Engineer: The target is a DUF4433 domain-containing protein from the Rhizobium/Agrobacterium group.

Target sequence: MHLFHFTSAAHLRGISQHGITVGDVVTSFEKFEGRIAVWLTSSPDPAGHGLRGGRADKTEFRLTVDIPDDAPDLHKWTEWAPANLTPDTRLRLESANGWAFSSWYLLFGKVRPHSIGGVVSMKTGMPVANWGEYYPEELSVPGVSYEGRHAWHNRLLRDVRRASRAAG

Starting minibinder: MRNWSDDQLERGVRLSVYLIQMTPEYTEKILKEMSTERLLELIDVASLLLRGYGRHLTDIQKRLVREMSAIARRIVARR

The two are predicted to dock like this:
Amino acid sequence: MHLFHFTSAAHLRGISQHGITVGDVVTSFEKFEGRIAVWLTSSPDPAGHGLRGGRADKTEFRLTVDIPDDAPDLHKWTEWAPANLTPDTRLRLESANGWAFSSWYLLFGKVRPHSIGGVVSMKTGMPVANWGEYYPEELSVPGVSYEGRHAWHNRLLRDVRRASRAAG
Amino acid sequence: MRNWSDDQLERGVRLSVYLIQMTPEYTEKILKEMSTERLLELIDVASLLLRGYGRHLTDIQKRLVREMSAIARRIVARR
Repeated sequence: MHLFHFTSAAHLRGISQHGITVGDVVTSFEKFEGRIAVWLTSSPDPAGHGLRGGRADKTEFRLTVDIPDDAPDLHKWTEWAPANLTPDTRLRLESANGWAFSSWYLLFGKVRPHSIGGVVSMKTGMPVANWGEYYPEELSVPGVSYEGRHAWHNRLLRDVRRASRAAG
Repeated sequence: MRNWSDDQLERGVRLSVYLIQMTPEYTEKILKEMSTERLLELIDVASLLLRGYGRHLTDIQKRLVREMSAIARRIVARR
């Protein structure tokens, strides 16, 4: 199936090199619970994208992504969210951008670069031919340039655990 | 520094990576709804992330971790 991913200029270079490997879903705001996942949508419209409050404007670019219909790590939001989120957290996420959550998908994996069929600028509506050569004005988004978000997260966690033991 | 379980450290790292992507205004909104214990956990995780100069963090990421921690500390101090 063809799904869409919305992102900022700050992310395009890392995506061209490593694929789509970043994203967070909070499953409980109260308990600090969440998972690393790639946000995808069946909607070509960035309205209803649930990532409010971010430093980067993820409505700048639309990526078309080819995903097998039966991909084992692909979950439709309306089927996954009721069993995996607290009701308050689900309401916060779904009420954010226009109640478009019926189009949302989560991929608990990565989108490889070759699975990206193209990039459209939402500002111009036109395809972007050399999208992997974008240089943002400021690189303020953590983790985008690494080979994979999971590997980076695990290195951070290993260091934190080591430092915690040394502090004790 | 308090003793946190491996699971608490993991959730603190995950939350830190999430929050440093967000504006300070959004971060404050989220953190104000957390218990003091959870805020102290996040403050300690932030300190651990920066220990040894945060060799897996860029300078910008380190600055954002410090910003997040400062917001959490201000919230705790007002309680």

Analyst: All structures and binding outcomes here are computed rather than measured.

Engineer: What does R14A/E33Y do? Binder Arg14 hydrogen-bonds to the backbone of target Gly34, and binder Glu33 forms a salt bridge with target Arg92.

Analyst: Predicted binding is far weaker, so the start remains the running best. Ala14 only grazes target Phe32 and His153, while Tyr33 rests against Arg92. Losing two polar links may be responsible, though their shares cannot be separated.

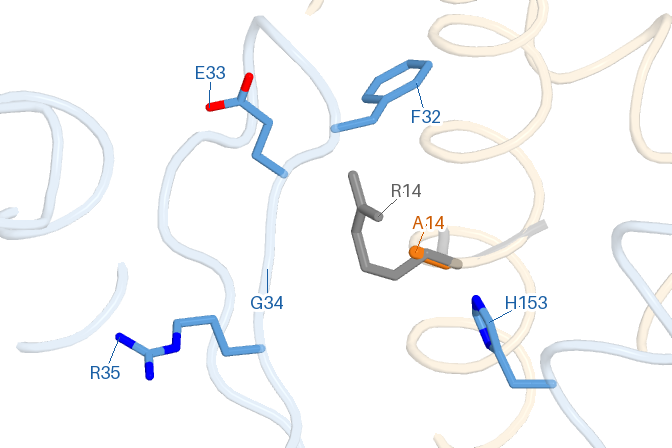
R14A near target Phe32, Gly34 and His153, with the old side chain gray, the new one orange and target residues blue. Dashes in these pictures mark polar contacts in a single prediction; the discussion ignores those that don't recur across predictions.

Engineer: And V13M/M22W? Binder Val13 sits among target His153, Leu156, Leu157 and Val160; binder Met22 touches target Gly53 and bonds through its backbone to target Arg55.

Analyst: The variant ranks far lower. It has no reliable pose, so contacts cannot explain the result, although the larger side chains may not fit.

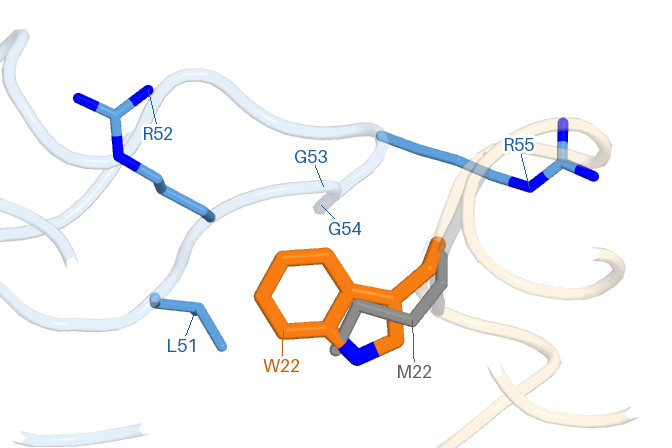
M22W, overlaid on the earlier design's pose, beside target Gly53, Gly54 and Arg55.

Engineer: What about the loop substitutions R51V/T58W? Binder Arg51 touches target Ala163 and bonds to its backbone; binder Thr58 has no consistent partner.

Analyst: The calculation heavily disfavors them. Val51 loses steady contact, Trp58 meets target Pro142, and binder Arg55 loses its salt bridge to target Asp159. The added packing apparently fails to compensate.

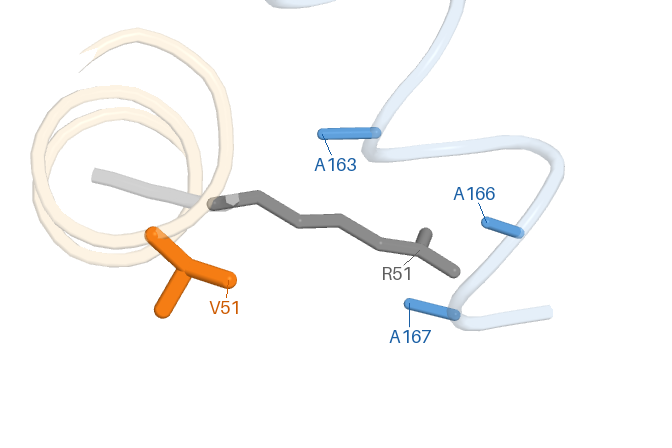
R51V near target Ala163, Ala166 and Ala167.

Engineer: How does Y18L/E33D fare? Binder Tyr18, in the first helix, lies against target Asp24 and Val26, and binder Glu33 pairs with target Arg92.

Analyst: Predicted affinity is lower. Asp33 keeps the salt bridge, while Leu18 reaches only Val26. Losing the broad aromatic ring is a plausible cause, though not an isolated one.

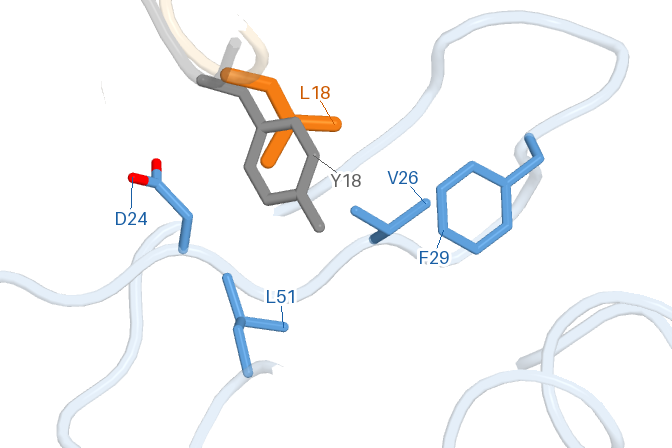
Y18L near target Asp24, Val26 and Phe29.

Engineer: And E33Y/R38N? Binder Glu33 has that same salt bridge, and binder Arg38, in the third helix, leans on target Phe32.

Analyst: It is far inferior by the score. Tyr33 touches Arg92 without pairing charges, Asn38 bonds to the backbone of target Glu30, and binder Tyr18 leaves target Asp24. Several changes could contribute.

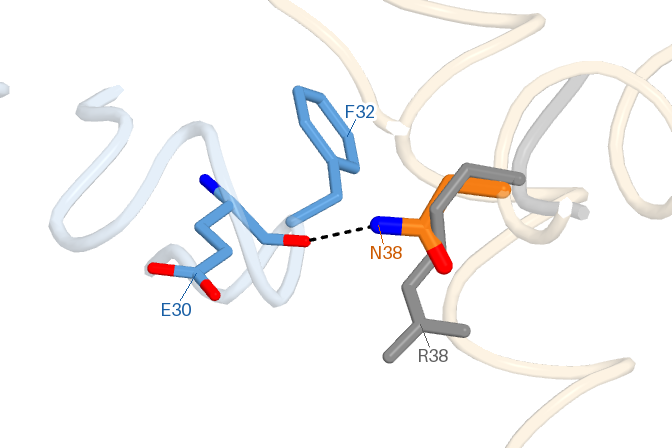
R38N near target Glu30 and Phe32.

Engineer: What happens with L9I/L57V? Binder Leu9 contacts target Val160 and Arg161, and binder Leu57 contacts Leu156 on the same target helix.

Analyst: Predicted binding is much weaker. Ile9 retains only Val160, Val57 hardly reaches Leu156, and binder Asp6 and Glu33 lose their salt bridges. Side chains that branch close to the backbone probably lack leucine's reach here.

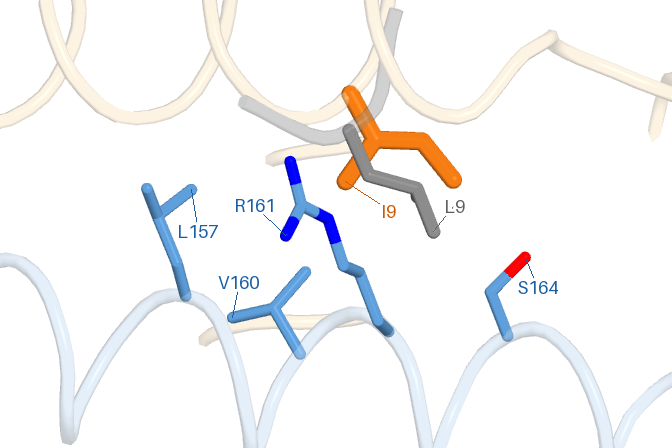
L9I near target Val160 and Arg161.

Engineer: How about R14F/L15M, in the first helix? Binder Arg14 bonds to target Gly34, and binder Leu15 touches target Phe32.

Analyst: Predicted affinity is higher, and this becomes the running best. Phe14 lies across target Asp24, Val26, Glu33 and Gly34, while Met15 meets target Val26, Phe29 and Phe32. Fuller coverage of this partly hydrophobic patch seems to outweigh losing the hydrogen bond and binder Glu33's salt bridge.

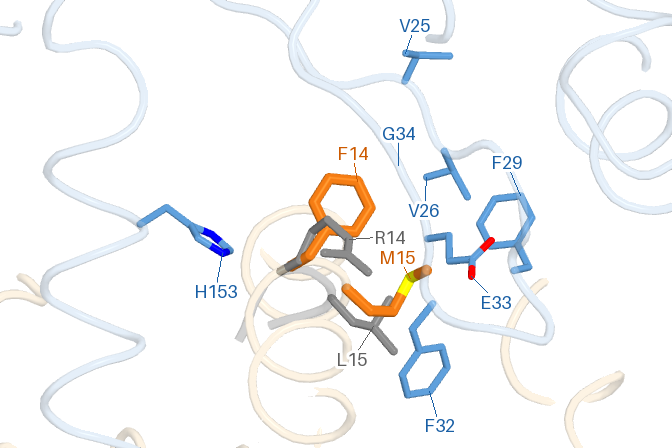
R14F/L15M near target Val26, Phe29, Phe32 and Gly34.

Engineer: On that background, what does M34T/L64N do? Binder Met34, in a loop, touches target Phe29 and Phe32; binder Leu64, in the fourth helix, touches target Arg55.

Analyst: The calculation favors it, so both substitutions join the running best. Thr34 keeps only Phe32, while Asn64 adds a hydrogen bond to target Arg55. An amide plausibly suits that charged group better than leucine does, though either substitution could carry the gain.

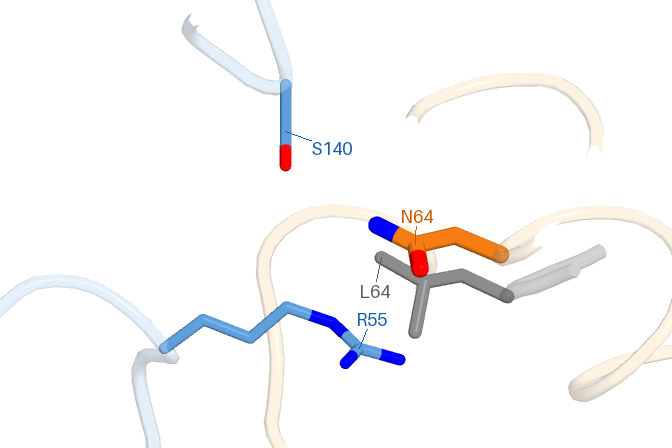
L64N near target Arg55 and Ser140.

Engineer: And R38Q/E41L? Binder Arg38 now bonds to the backbone of target Glu30 and rests on target Phe32, which binder Glu41 only brushes.

Analyst: It ranks about level, and the running best stands. Gln38 preserves both contacts, suggesting a neutral donor can serve. Leu41 settles against Phe32 without evident benefit.

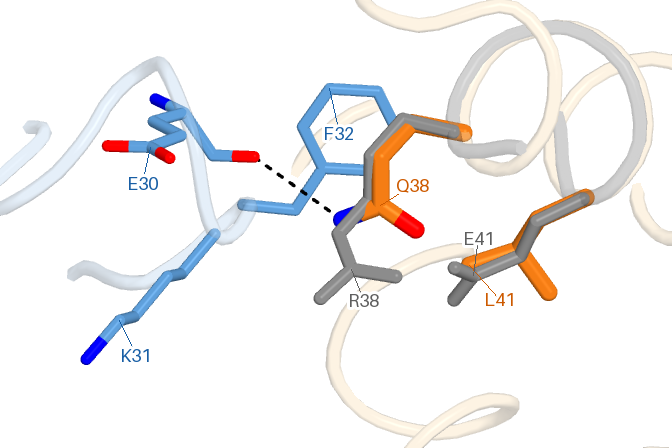
R38Q/E41L near target Glu30, Lys31 and Phe32.

Engineer: What about Y26E/R38E? Binder Tyr26, in the second helix, touches target Gly53, and binder Arg38 contacts target Glu30 and Phe32.

Analyst: Predicted affinity is far lower. Glu26 and Glu38 keep the packing, but the bond to Glu30 disappears. Glutamate cannot donate a hydrogen bond to a backbone carbonyl and may be repelled by Glu30; Glu26 could also contribute.

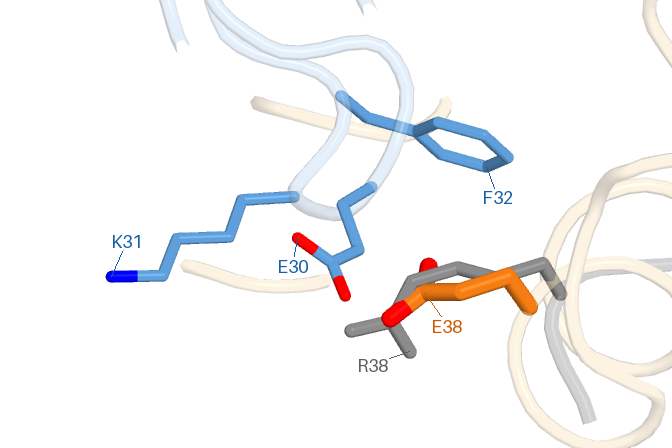
R38E near target Glu30, Lys31 and Phe32.

Engineer: How does L9M/R55Y compare? Binder Leu9 touches target Val160 and Arg161; binder Arg55 pairs with target Asp159 but sits near the positive target Arg162.

Analyst: Predicted binding is essentially unchanged, so neither is kept. Met9 holds both contacts and adds target Ser164, while Tyr55 finds no lasting partner. Removing a repulsion may offset losing the salt bridge.

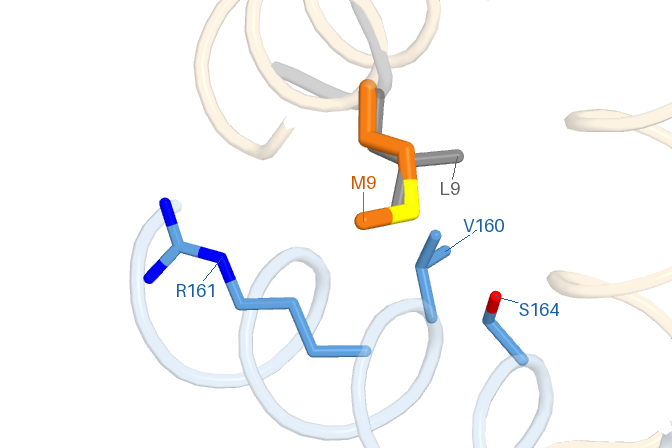
L9M near target Val160, Arg161 and Ser164.

Engineer: And E33Y/R51F? In the running best, binder Glu33 simply rests against target Arg92, and binder Arg51 against target Ala163.

Analyst: It is comparable by the score and is not carried forward. Both rings keep those contacts. Neither position has a polar bond left to lose, which may explain why Tyr33 is tolerated here.

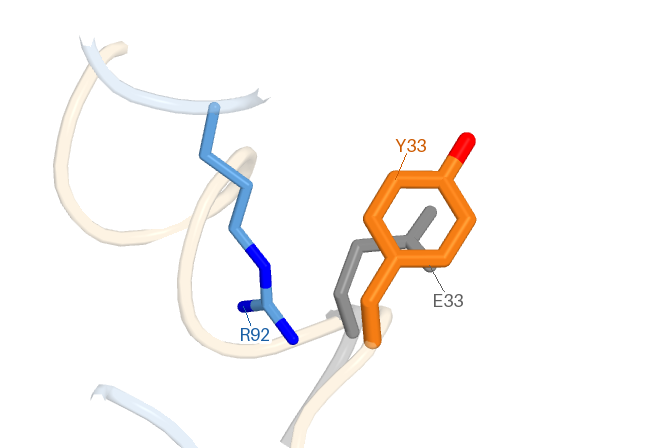
E33Y beside target Arg92.

Engineer: What does R38N/I60T do? Binder Arg38 contacts target Glu30 and Phe32, and binder Ile60 touches Glu138 in a target loop.

Analyst: The ranking hardly moves, and the running best stays. Asn38 keeps the backbone bond and the packing, and Thr60 shifts to target Ser140. The earlier E33Y/R38N result therefore probably depends on the pairing or the background.

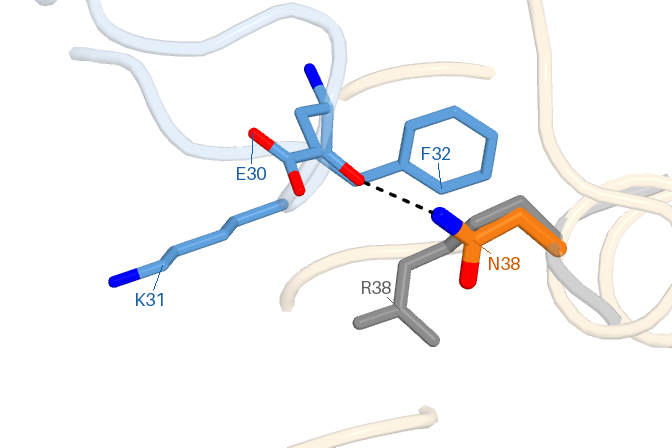
R38N near target Glu30, Lys31 and Phe32.

Engineer: How about E10Q/I30K? Binder Glu10 touches target Leu157 and forms a salt bridge with target Arg161; binder Ile30 lies against target Phe29.

Analyst: It is strongly disfavored by the calculation. No dependable pose emerges, so the cause is uncertain. Neutralizing a salt bridge partner and putting charge into a hydrophobic contact are both candidates.

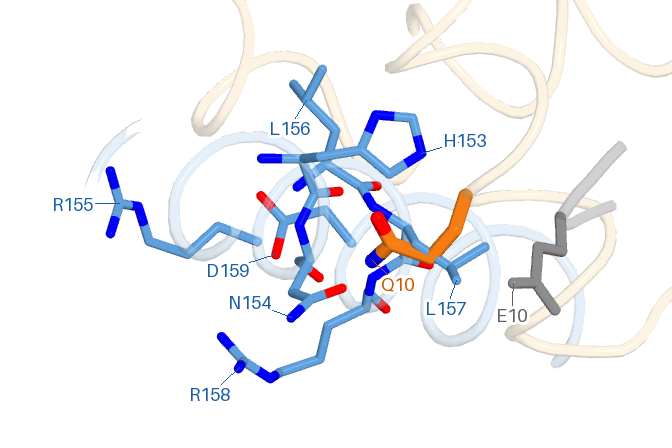
E10Q, overlaid on the earlier design's pose, near target His153, Leu157 and Arg158.

Engineer: And R51Q/N64S? Binder Arg51 touches target Ala163, and binder Asn64 both touches and hydrogen-bonds to target Arg55.

Analyst: Predicted affinity is about the same, leaving the running best in place. Gln51 scarcely reaches Ala163, while Ser64 keeps the hydrogen bond, suggesting a small polar side chain suffices there.

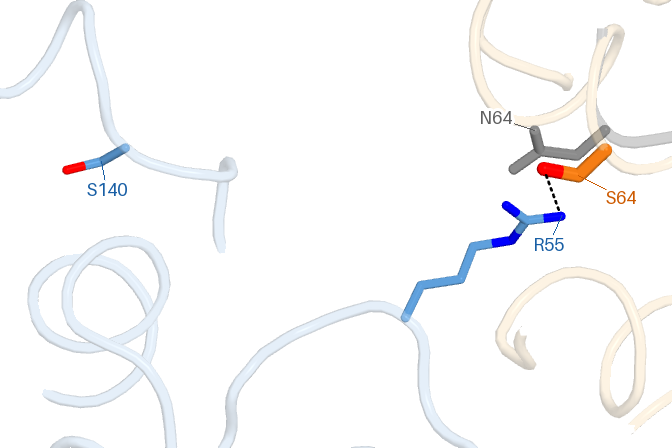
N64S near target Arg55 and Ser140.

Engineer: What happens with Y26Q/E33T? Binder Tyr26 contacts target Gly53, and binder Glu33 contacts target Arg92.

Analyst: It roughly ties the running best and is not adopted. Gln26 still touches Gly53, and Thr33 hydrogen-bonds to Arg92, so both positions appear to allow some variety.

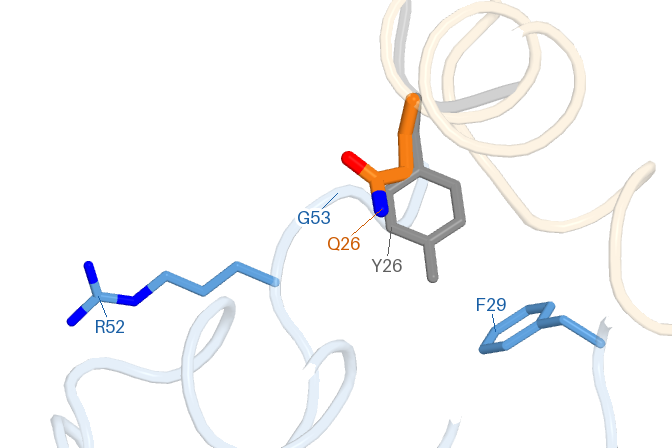
Y26Q near target Phe29, Arg52 and Gly53.

Engineer: Which design is best overall?

Analyst: The one carrying R14F/L15M/M34T/L64N. Its predicted binding is far stronger than the start's, and its interface is modelled with confidence.

Final sequence: MRNWSDDQLERGVFMSVYLIQMTPEYTEKILKETSTERLLELIDVASLLLRGYGRHLTDIQKRNVREMSAIARRIVARR

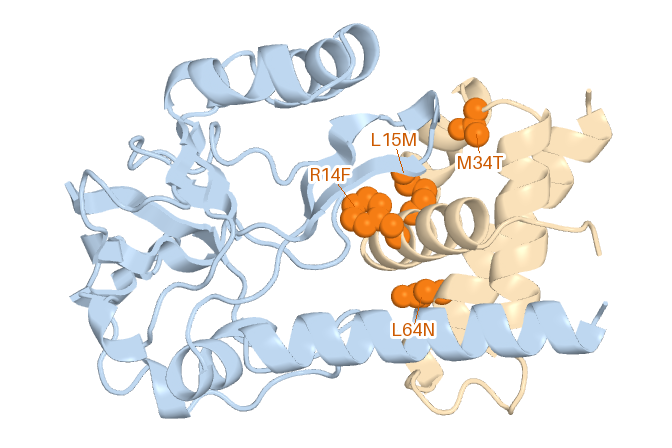
The whole final complex, with the target pale blue, the binder pale orange and side chains that differ from the start as orange spheres.

Engineer: What does this target want from a binder?

Analyst: The predictions favor contact with three regions, though paired substitutions leave each position's role an inference. Along the target helix bearing Leu156, Leu157 and Val160, they favor closely fitted hydrophobic binder residues: leucine or methionine at 9, Val13 and Leu57, with Leu48 and Leu49 alongside. Binder Asp6 and Glu10 complement target Arg161.

Over target Val26, Phe29 and Phe32, they favor broad nonpolar coverage from binder Phe14, Met15, Tyr18 and Ile30, with Thr34 nearby. Binder position 38 suits a hydrogen-bond donor: arginine, glutamine or asparagine.

At target Arg55, they favor polar partners: asparagine or serine at binder position 64, beside binder Glu67's salt bridge and backbone bonds from binder residues 20 to 22.

In the final background, binder positions 33, 41, 51, 55 and 60 look tolerant. The calculation disfavors variants that enlarge binder residues 13 and 22, put beta-branched residues at 9 and 57, place glutamates at 26 and 38, or neutralize 10 while charging 30. Binder Ala14, Leu18, Val51 and Trp58 also appear only in lower-ranking variants.